# Side-chain swaps in a minibinder against a mannose-6-phosphate isomerase domain

The target was a mannose-6-phosphate isomerase type II C-terminal domain-containing protein from Bacteria candidate phyla.

Target sequence: MTGKQKFSKKVDNIPYARRVEKPWGWEIHWVPDDKPYMGKILHINTGHRFSLQYHDKKLESWFLMHGRAKIIWDNEEGNLEETEMKPGFGYSVDLKQRHRIYGITDCDIVEVSMSEVGTTYRLEDDYSRTGRNEDAKERELRNKHSLRSSPAMRGAGLRGKV

Starting binder: VEKIPYDPRNPLGTLRRLRRQLEELVEEGASPREIEDVRQDILQALRRMAEAGDPEAKRAFMILVDEDMTDEEFIRFLREYLAR

Here is the predicted structure of the unmutated complex.
């Protein structure tokens, strides 16, 4: 070897970015998928939003970089509420907490998360051409989990407390 | 999988090459990541065409970007788009 110190089998100094097109904008995945964590930039176009969803094992947090955006997510009572993101603050999503982000303007949001683990359950998707029956089935399953935590939210659909 | 670069002077030719690549990967039973990467290349080409003022490319992008579209549906639509 020409004097280079080797620290691991995967040492390279090549910059990484993978662009993923979405109906609501795009993502830049800036962490390779062989890491135990993930980093993304979510670009959300004005008036667009990603699917209403939750994860059973993947924790994630968001930080607003540019523009204005609001989070639609479960509150402690298991009801969806809206929170406009403030610059300079992080917003963290718990397991099984429903969430989506809406672009008030074109916006850029840093997402950090665990690597892809478990399942993402999509409940509503503005852009699905076929109107996915699988999302309806997953909604029913999620409602069973919500019922354990709210005496006020028995049998209610997506408004059950998680 | 070979990276097919976008040619702004021949965007339809780029799409035809990418469509052929996608068809081959699906027929060969390539990994989901390899297939998804080519679908992303096609979407990115359509976005560039739409940004250059092609309204039919914008329409095609919005249909093909559906995350639940199967590989067969994607290929079928792309074939129809390119045949016009």
């Amino acid at each position: 070897m020409t004097g280079k110190q080797k620290f691991s089998k995967k040492v390279d100094n090549i910059p990484y970015a993978r662009r993923v097109e979405k109906p609501w904008g795009w993502e830049i995945h800036w962490v390779p998928d062989d890491k135990p964590y993930m980093g993304k930039i979510l670009h959300i176009n004005t008036g667009h939003r990603f699917s209403l969803q939750y994860h059973d094992k993947k924790l994630e947090s968001w930080f607003l970089m540019h523009g204005r955006a609001k989070i639609i997510w479960d509150n402690e009572e298991g009801n969806l509420e809206e929170t406009e993101m403030k610059p300079g603050f992080g917003y963290s999503v718990d397991l099984k907490q429903r969430h989506r982000i809406y672009g008030i303007t074109d916006c850029d949001i840093v997402e950090v998360s665990m690597s892809e683990v478990g399942t993402t359950y999509r409940l509503e998707d503005d852009y699905s051409r076929t109107g996915r029956n699988e999302d309806a089935k997953e909604r029913e399953l999620r409602n069973k989990h919500s019922l354990r935590s709210s005496p006020a939210m028995r049998g209610a659909g997506l408004r059950g407390k998680v | 999988v070979e990276k097919i670069p976008y040619d702004p002077r021949n965007p339809l030719g780029t799409l035809r090459r990418l469509r052929r690549q996608l068809e081959e990967l699906v027929e060969e039973g390539a990994s989901p990541r390899e297939i998804e990467d080519v679908r992303q290349d096609i979407l990115q080409a359509l976005r560039r065409m739409a940004e250059a003022g092609d309204p039919e490319a914008k329409r095609a992008f919005m249909i093909l970007v559906d995350e639940d579209m199967t590989d067969e549906e994607f290929i079928r639509f792309l074939r129809e788009y390119l045949a016009r």

All structures and binding outcomes here were computed, and none was measured experimentally.

## Helix 2 and the loop after helix 3

Consider Q40->R/M69->L, which was predicted to bind far worse than the starting design, the first baseline. In helix 2, the binder's Q40 had packed on target V20 and hydrogen-bonded to the backbone of E21, while loop residue M69 only grazed target R129 and R132. The mutant could not be placed reliably on the target. Arginine may have been too long or too positive for a site near target R18 and R19, but the paired swaps could not be separated.

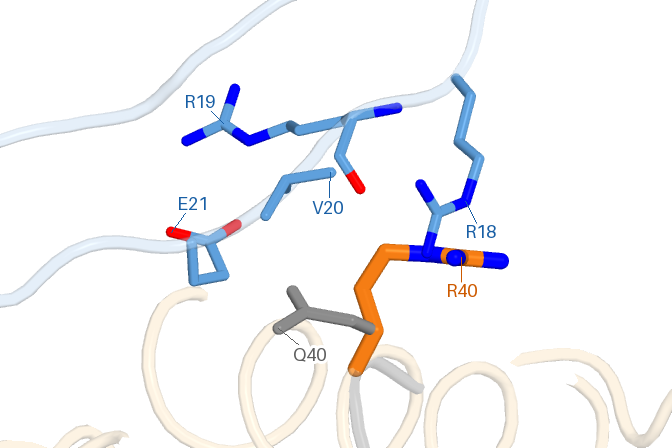
Q40->R near target R18, R19, V20 and E21, laid onto the earlier pose, with the old side chain gray, the new one orange and target residues blue. In every panel, a dashed line is a polar contact in that particular model; the description keeps to bonds found in a majority of the models.

When E67->D was introduced, predicted binding stayed about the same. The shorter acid kept this loop position's salt bridges with target K22 and R122. As the pose shifted, binder M62 picked up packing on target Y127 and binder D68 lost its bridge to R122. Either acid appeared adequate, and the baseline kept E67.

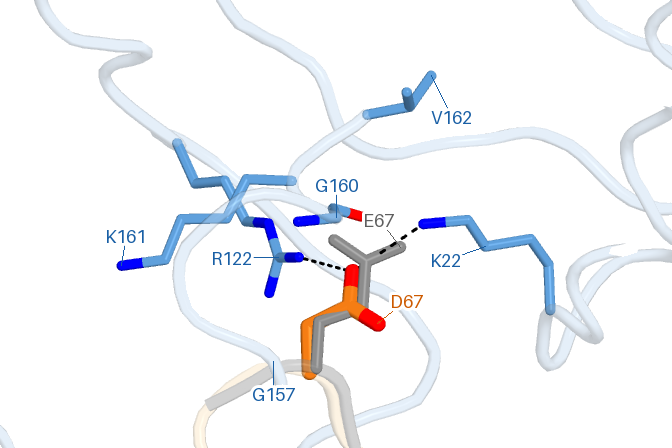
E67->D with target K22 and R122, the old binder laid onto the new pose.

Introducing Q44->K into helix 2 decreased predicted affinity. The glutamine had hydrogen-bonded to the backbone of target R19 and packed on E21, whereas lysine scarcely reached E21. New contacts from binder R47 to the target K22 backbone and from M62 to target Y127 did not compensate. A neutral amide probably suited this arginine-rich strand better than another positive charge.

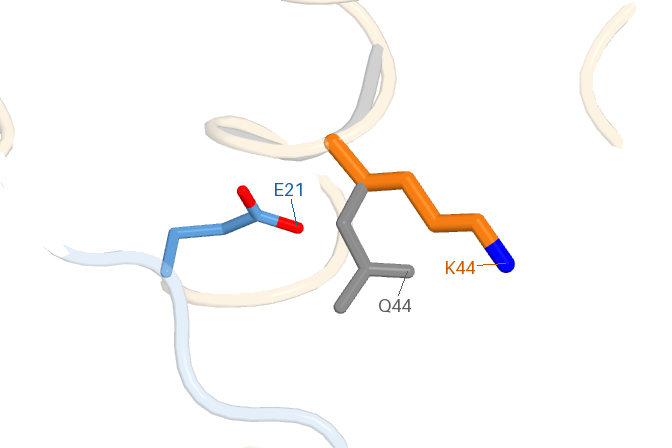
Q44->K beside target E21, the old binder laid onto the new pose.

The next swap was R47->Y, and modelled affinity worsened. The binder's R47, also in helix 2, had formed a salt bridge with target E21 despite lying near the like-charged R19. Tyrosine held no lasting contact, and binder M62 came off target P23, although the loop gained contacts with target P23 and S128. Pairing with E21 was apparently worth the nearby repulsion.

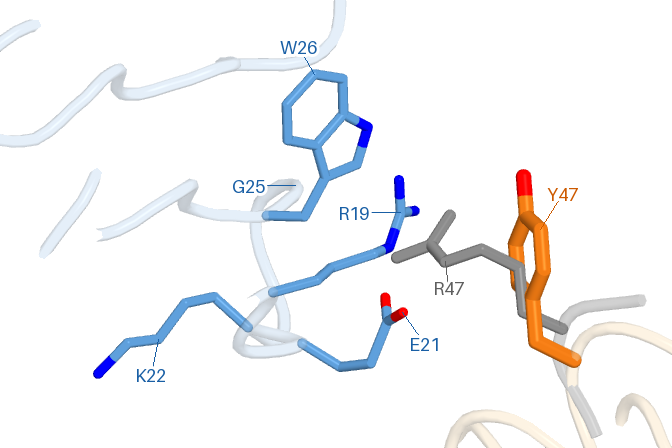
R47->Y among target R19, E21, K22, G25 and W26.

## Helix 3, the adjoining loop and peripheral positions

Consider R47->F/F61->S, which sharply weakened predicted binding. Both original residues had engaged target E21, R47 through charge and F61, in helix 3, through packing. No trustworthy pose emerged. Removing both kinds of support from one glutamate was a plausible cause, though neither swap's share was resolved.

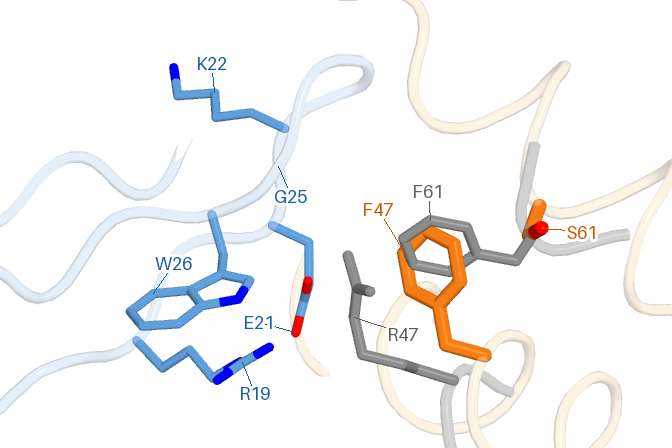
R47->F/F61->S near target R19, E21 and K22.

With D68->V in the loop, the computed verdict was impaired binding. The aspartate had bridged to target R122 while sitting near the like-charged D125, and valine found no stable partner. Since E67->D had lost that same bridge at little cost, valine's inability to form any side-chain hydrogen bond may also have mattered.

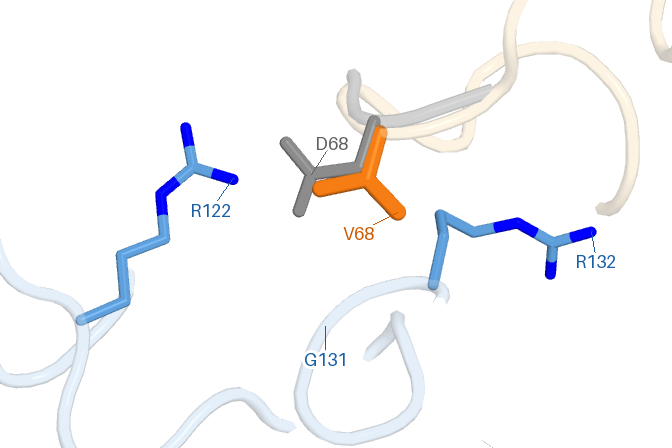
D68->V near target R122, G131 and R132, the old binder laid onto the new pose.

Introducing E67->Q/D68->Y left predicted affinity essentially unchanged. The loop gave up its salt bridges with target K22 and R122, but both new residues hydrogen-bonded to target D125, and Y68 packed on target S128, N133 and E134. Neutral polar contacts thus seemed able to replace charged ones. The pair was not carried forward.

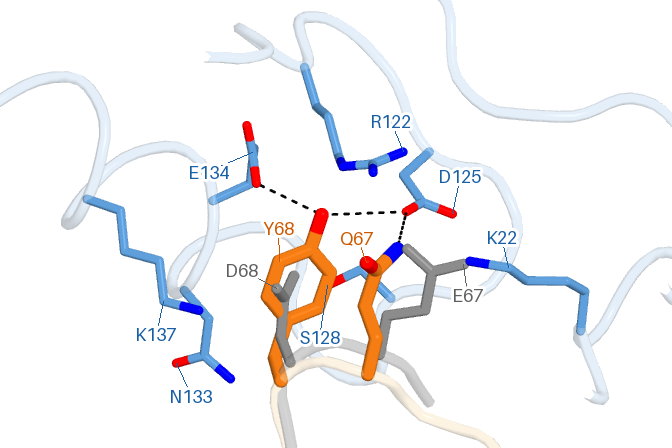
E67->Q/D68->Y with target K22, R122, D125, S128, N133 and E134.

The swap R33->L maintained modelled affinity at roughly the baseline level. In helix 2, binder R33 had bridged to target D33 while lying close to target R18. Leucine made no persistent contact, so an attraction and a repulsion disappeared together and may have cancelled. The shifted pose also lacked the bond from binder Q44 to target R19 and the bridge from D68 to target R122, suggesting that neither was indispensable. R33 was retained.

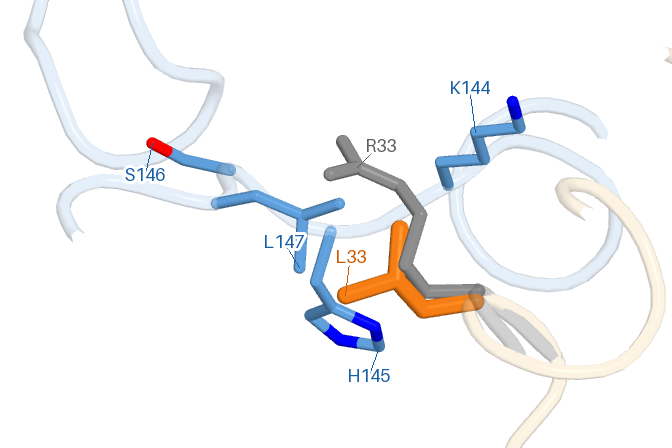
R33->L with target K144, H145, S146 and L147, the old binder laid onto the new pose.

Consider V65->Y, which was expected to bind far more weakly. The valine, in helix 3, had nestled against target E21, K22 and P23, and the mutant yielded no dependable pose. A large aromatic ring probably could not fit where this compact side chain met the target.

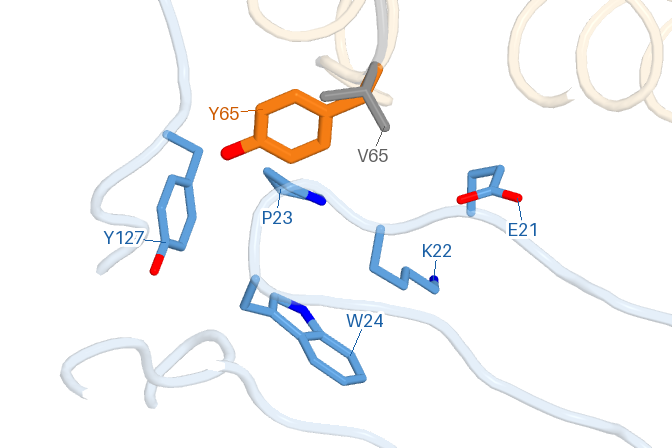
V65->Y against target E21, K22, P23, W24 and Y127, laid onto the earlier pose.

When E27->A was introduced in helix 1, predicted binding hardly changed. Neither residue made sustained contact with the target. Binder E36 gained a salt bridge with target R18 as the pose moved, without evident benefit, and the baseline stood.

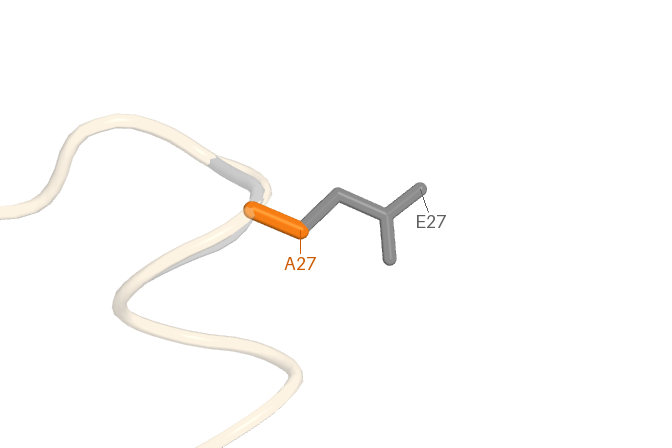
E27->A, the old binder laid onto the new pose, with no target residue close enough to draw.

Introducing F61->V/M62->A greatly decreased predicted affinity. These helix 3 residues had packed on target E21 and P23, respectively, and with both shortened the binder had no credible placement. Lost packing was a likely cause, though disruption of the binder's own fold could not be excluded.

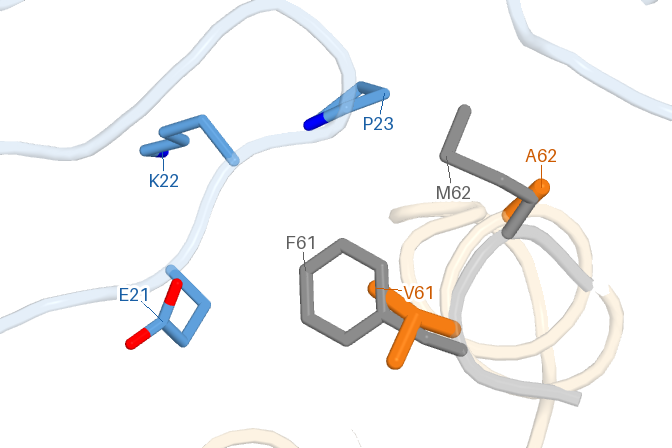
F61->V/M62->A near target E21, K22 and P23, laid onto the earlier pose.

## Loop position 69 and helices 2 to 4

The next mutant was M69->L/E80->A, and modelled affinity improved. Leucine lost the methionine's marginal contact with target R129 and R132, and position 80, in helix 4, had no regular target partner before or after. Binder R47 gained a hydrogen bond to the target K22 backbone, but that had also appeared with Q44->K, so the contacts did not explain the gain. Neither swap could be credited alone, and both entered the baseline. Tolerance of L69 here pointed to Q40->R as the likelier liability in the first mutant.

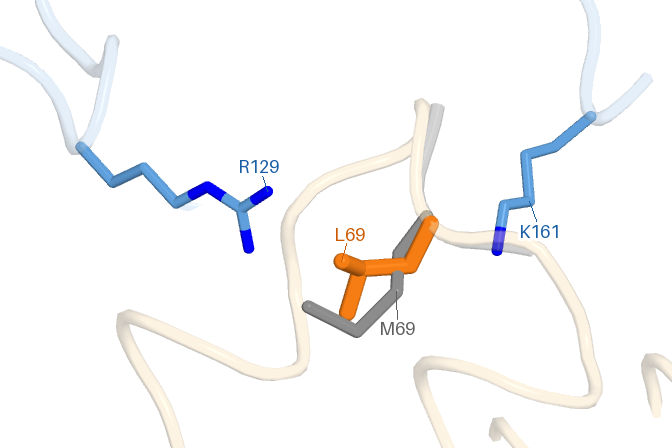
M69->L near target R129 and K161, the old binder laid onto the new pose.

Consider F61->Y/L69->F, which was predicted to bind far worse than the new baseline. Y61 kept the packing on target E21 and added a hydrogen bond to it, while the backbone of F69 bonded to target R159, where L69 had lacked a partner. However, binder R47 lost its bonds to the backbones of target K22 and G25, and M62 left target P23. The added bulk may have unseated the binder, but which swap was responsible remained unclear.

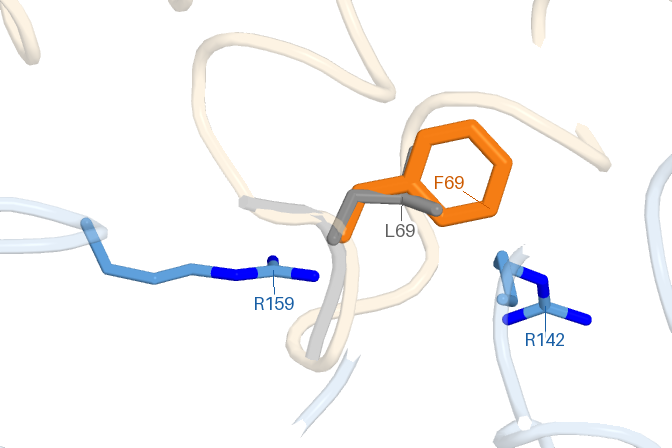
L69->F near target R142 and R159, the old binder laid onto the new pose.

With R33->K, the computed verdict was improved binding. Lysine kept the salt bridge with target D33 and packed on it, while leaving target R18, which the arginine had pressed against. Unlike leucine, it appeared to relieve the repulsion without sacrificing the attraction. In the shifted pose, binder Q40 packed on target E21, R47 packed on R19 and D66 bonded to the R129 backbone, while R47 lost its backbone partners and Q44 its packing on R19. K33 joined the baseline.

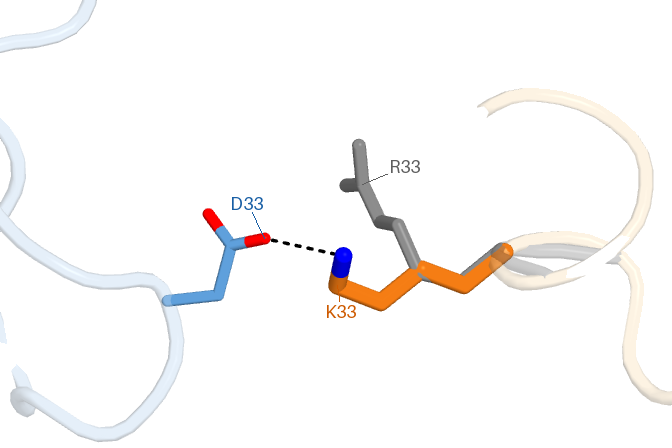
R33->K beside target D33, the old binder laid onto the new pose.

Introducing K33->R/A80->E decreased predicted affinity. Binder R33 still bridged to target D33 but again crowded R18, and E80 merely brushed target K144, where alanine had held no contact. The contacts just gained by binder Q40, R47 and D66 disappeared. This was consistent with a preference for lysine, although the effect of E80 was not isolated. Both reversions were discarded.

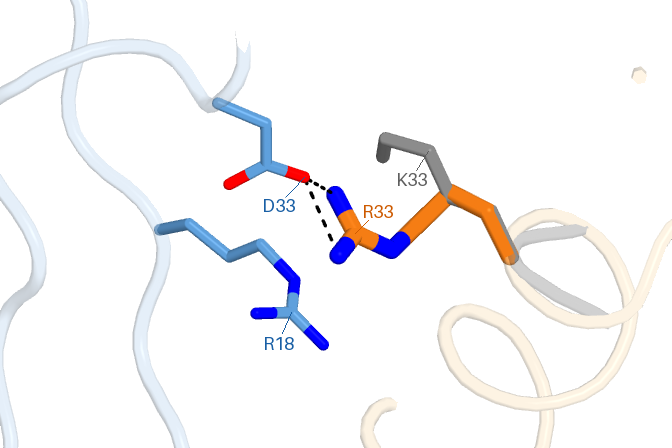
K33->R beside target R18 and D33, the old binder laid onto the new pose.

## The interface as a whole

The best design carried R33->K/M69->L/E80->A. It was predicted to bind far better than the starting design, with a confidently modelled interface.

Final binder: VEKIPYDPRNPLGTLRRLRRQLEELVEEGASPKEIEDVRQDILQALRRMAEAGDPEAKRAFMILVDEDLTDEEFIRFLRAYLAR

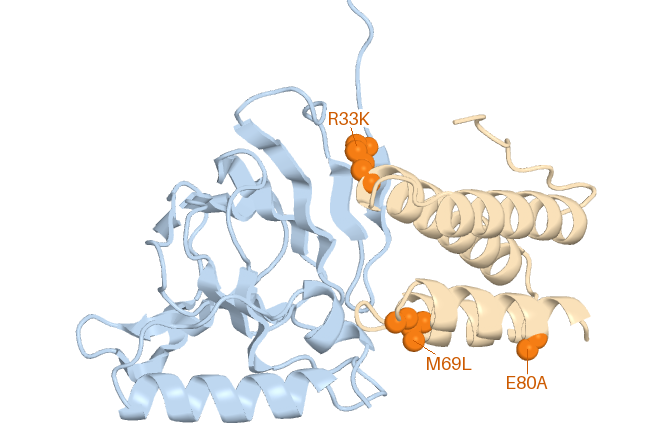
The final complex, with the target pale blue, the binder pale orange and side chains that differ from the start shown as orange spheres.

The predictions favored a binder centered on the target's R18 to P23 segment, especially E21. That glutamate was surrounded by amides at binder positions 40 and 44, arginine at 47 and hydrophobic packing from L43, F61 and a compact V65. Along helix 2, binder D37 paired with target R18, and lysine at 33 reached target D33 while avoiding R18.

The loop after helix 3 accepted acids at 67 and 68, facing target K22 and R122, or a neutral pair able to hydrogen-bond. Binder D66 and E73 extended the final interface to target R129 and R132. L69 and A80 were favored together, for no clear structural reason.

The predictions disfavored lysine at binder position 44 and probably arginine at 40, aromatic replacements for R47, a bulky residue at 65 and valine at 68. Every mutant that altered F61 was predicted to bind far worse, although each also carried a second swap.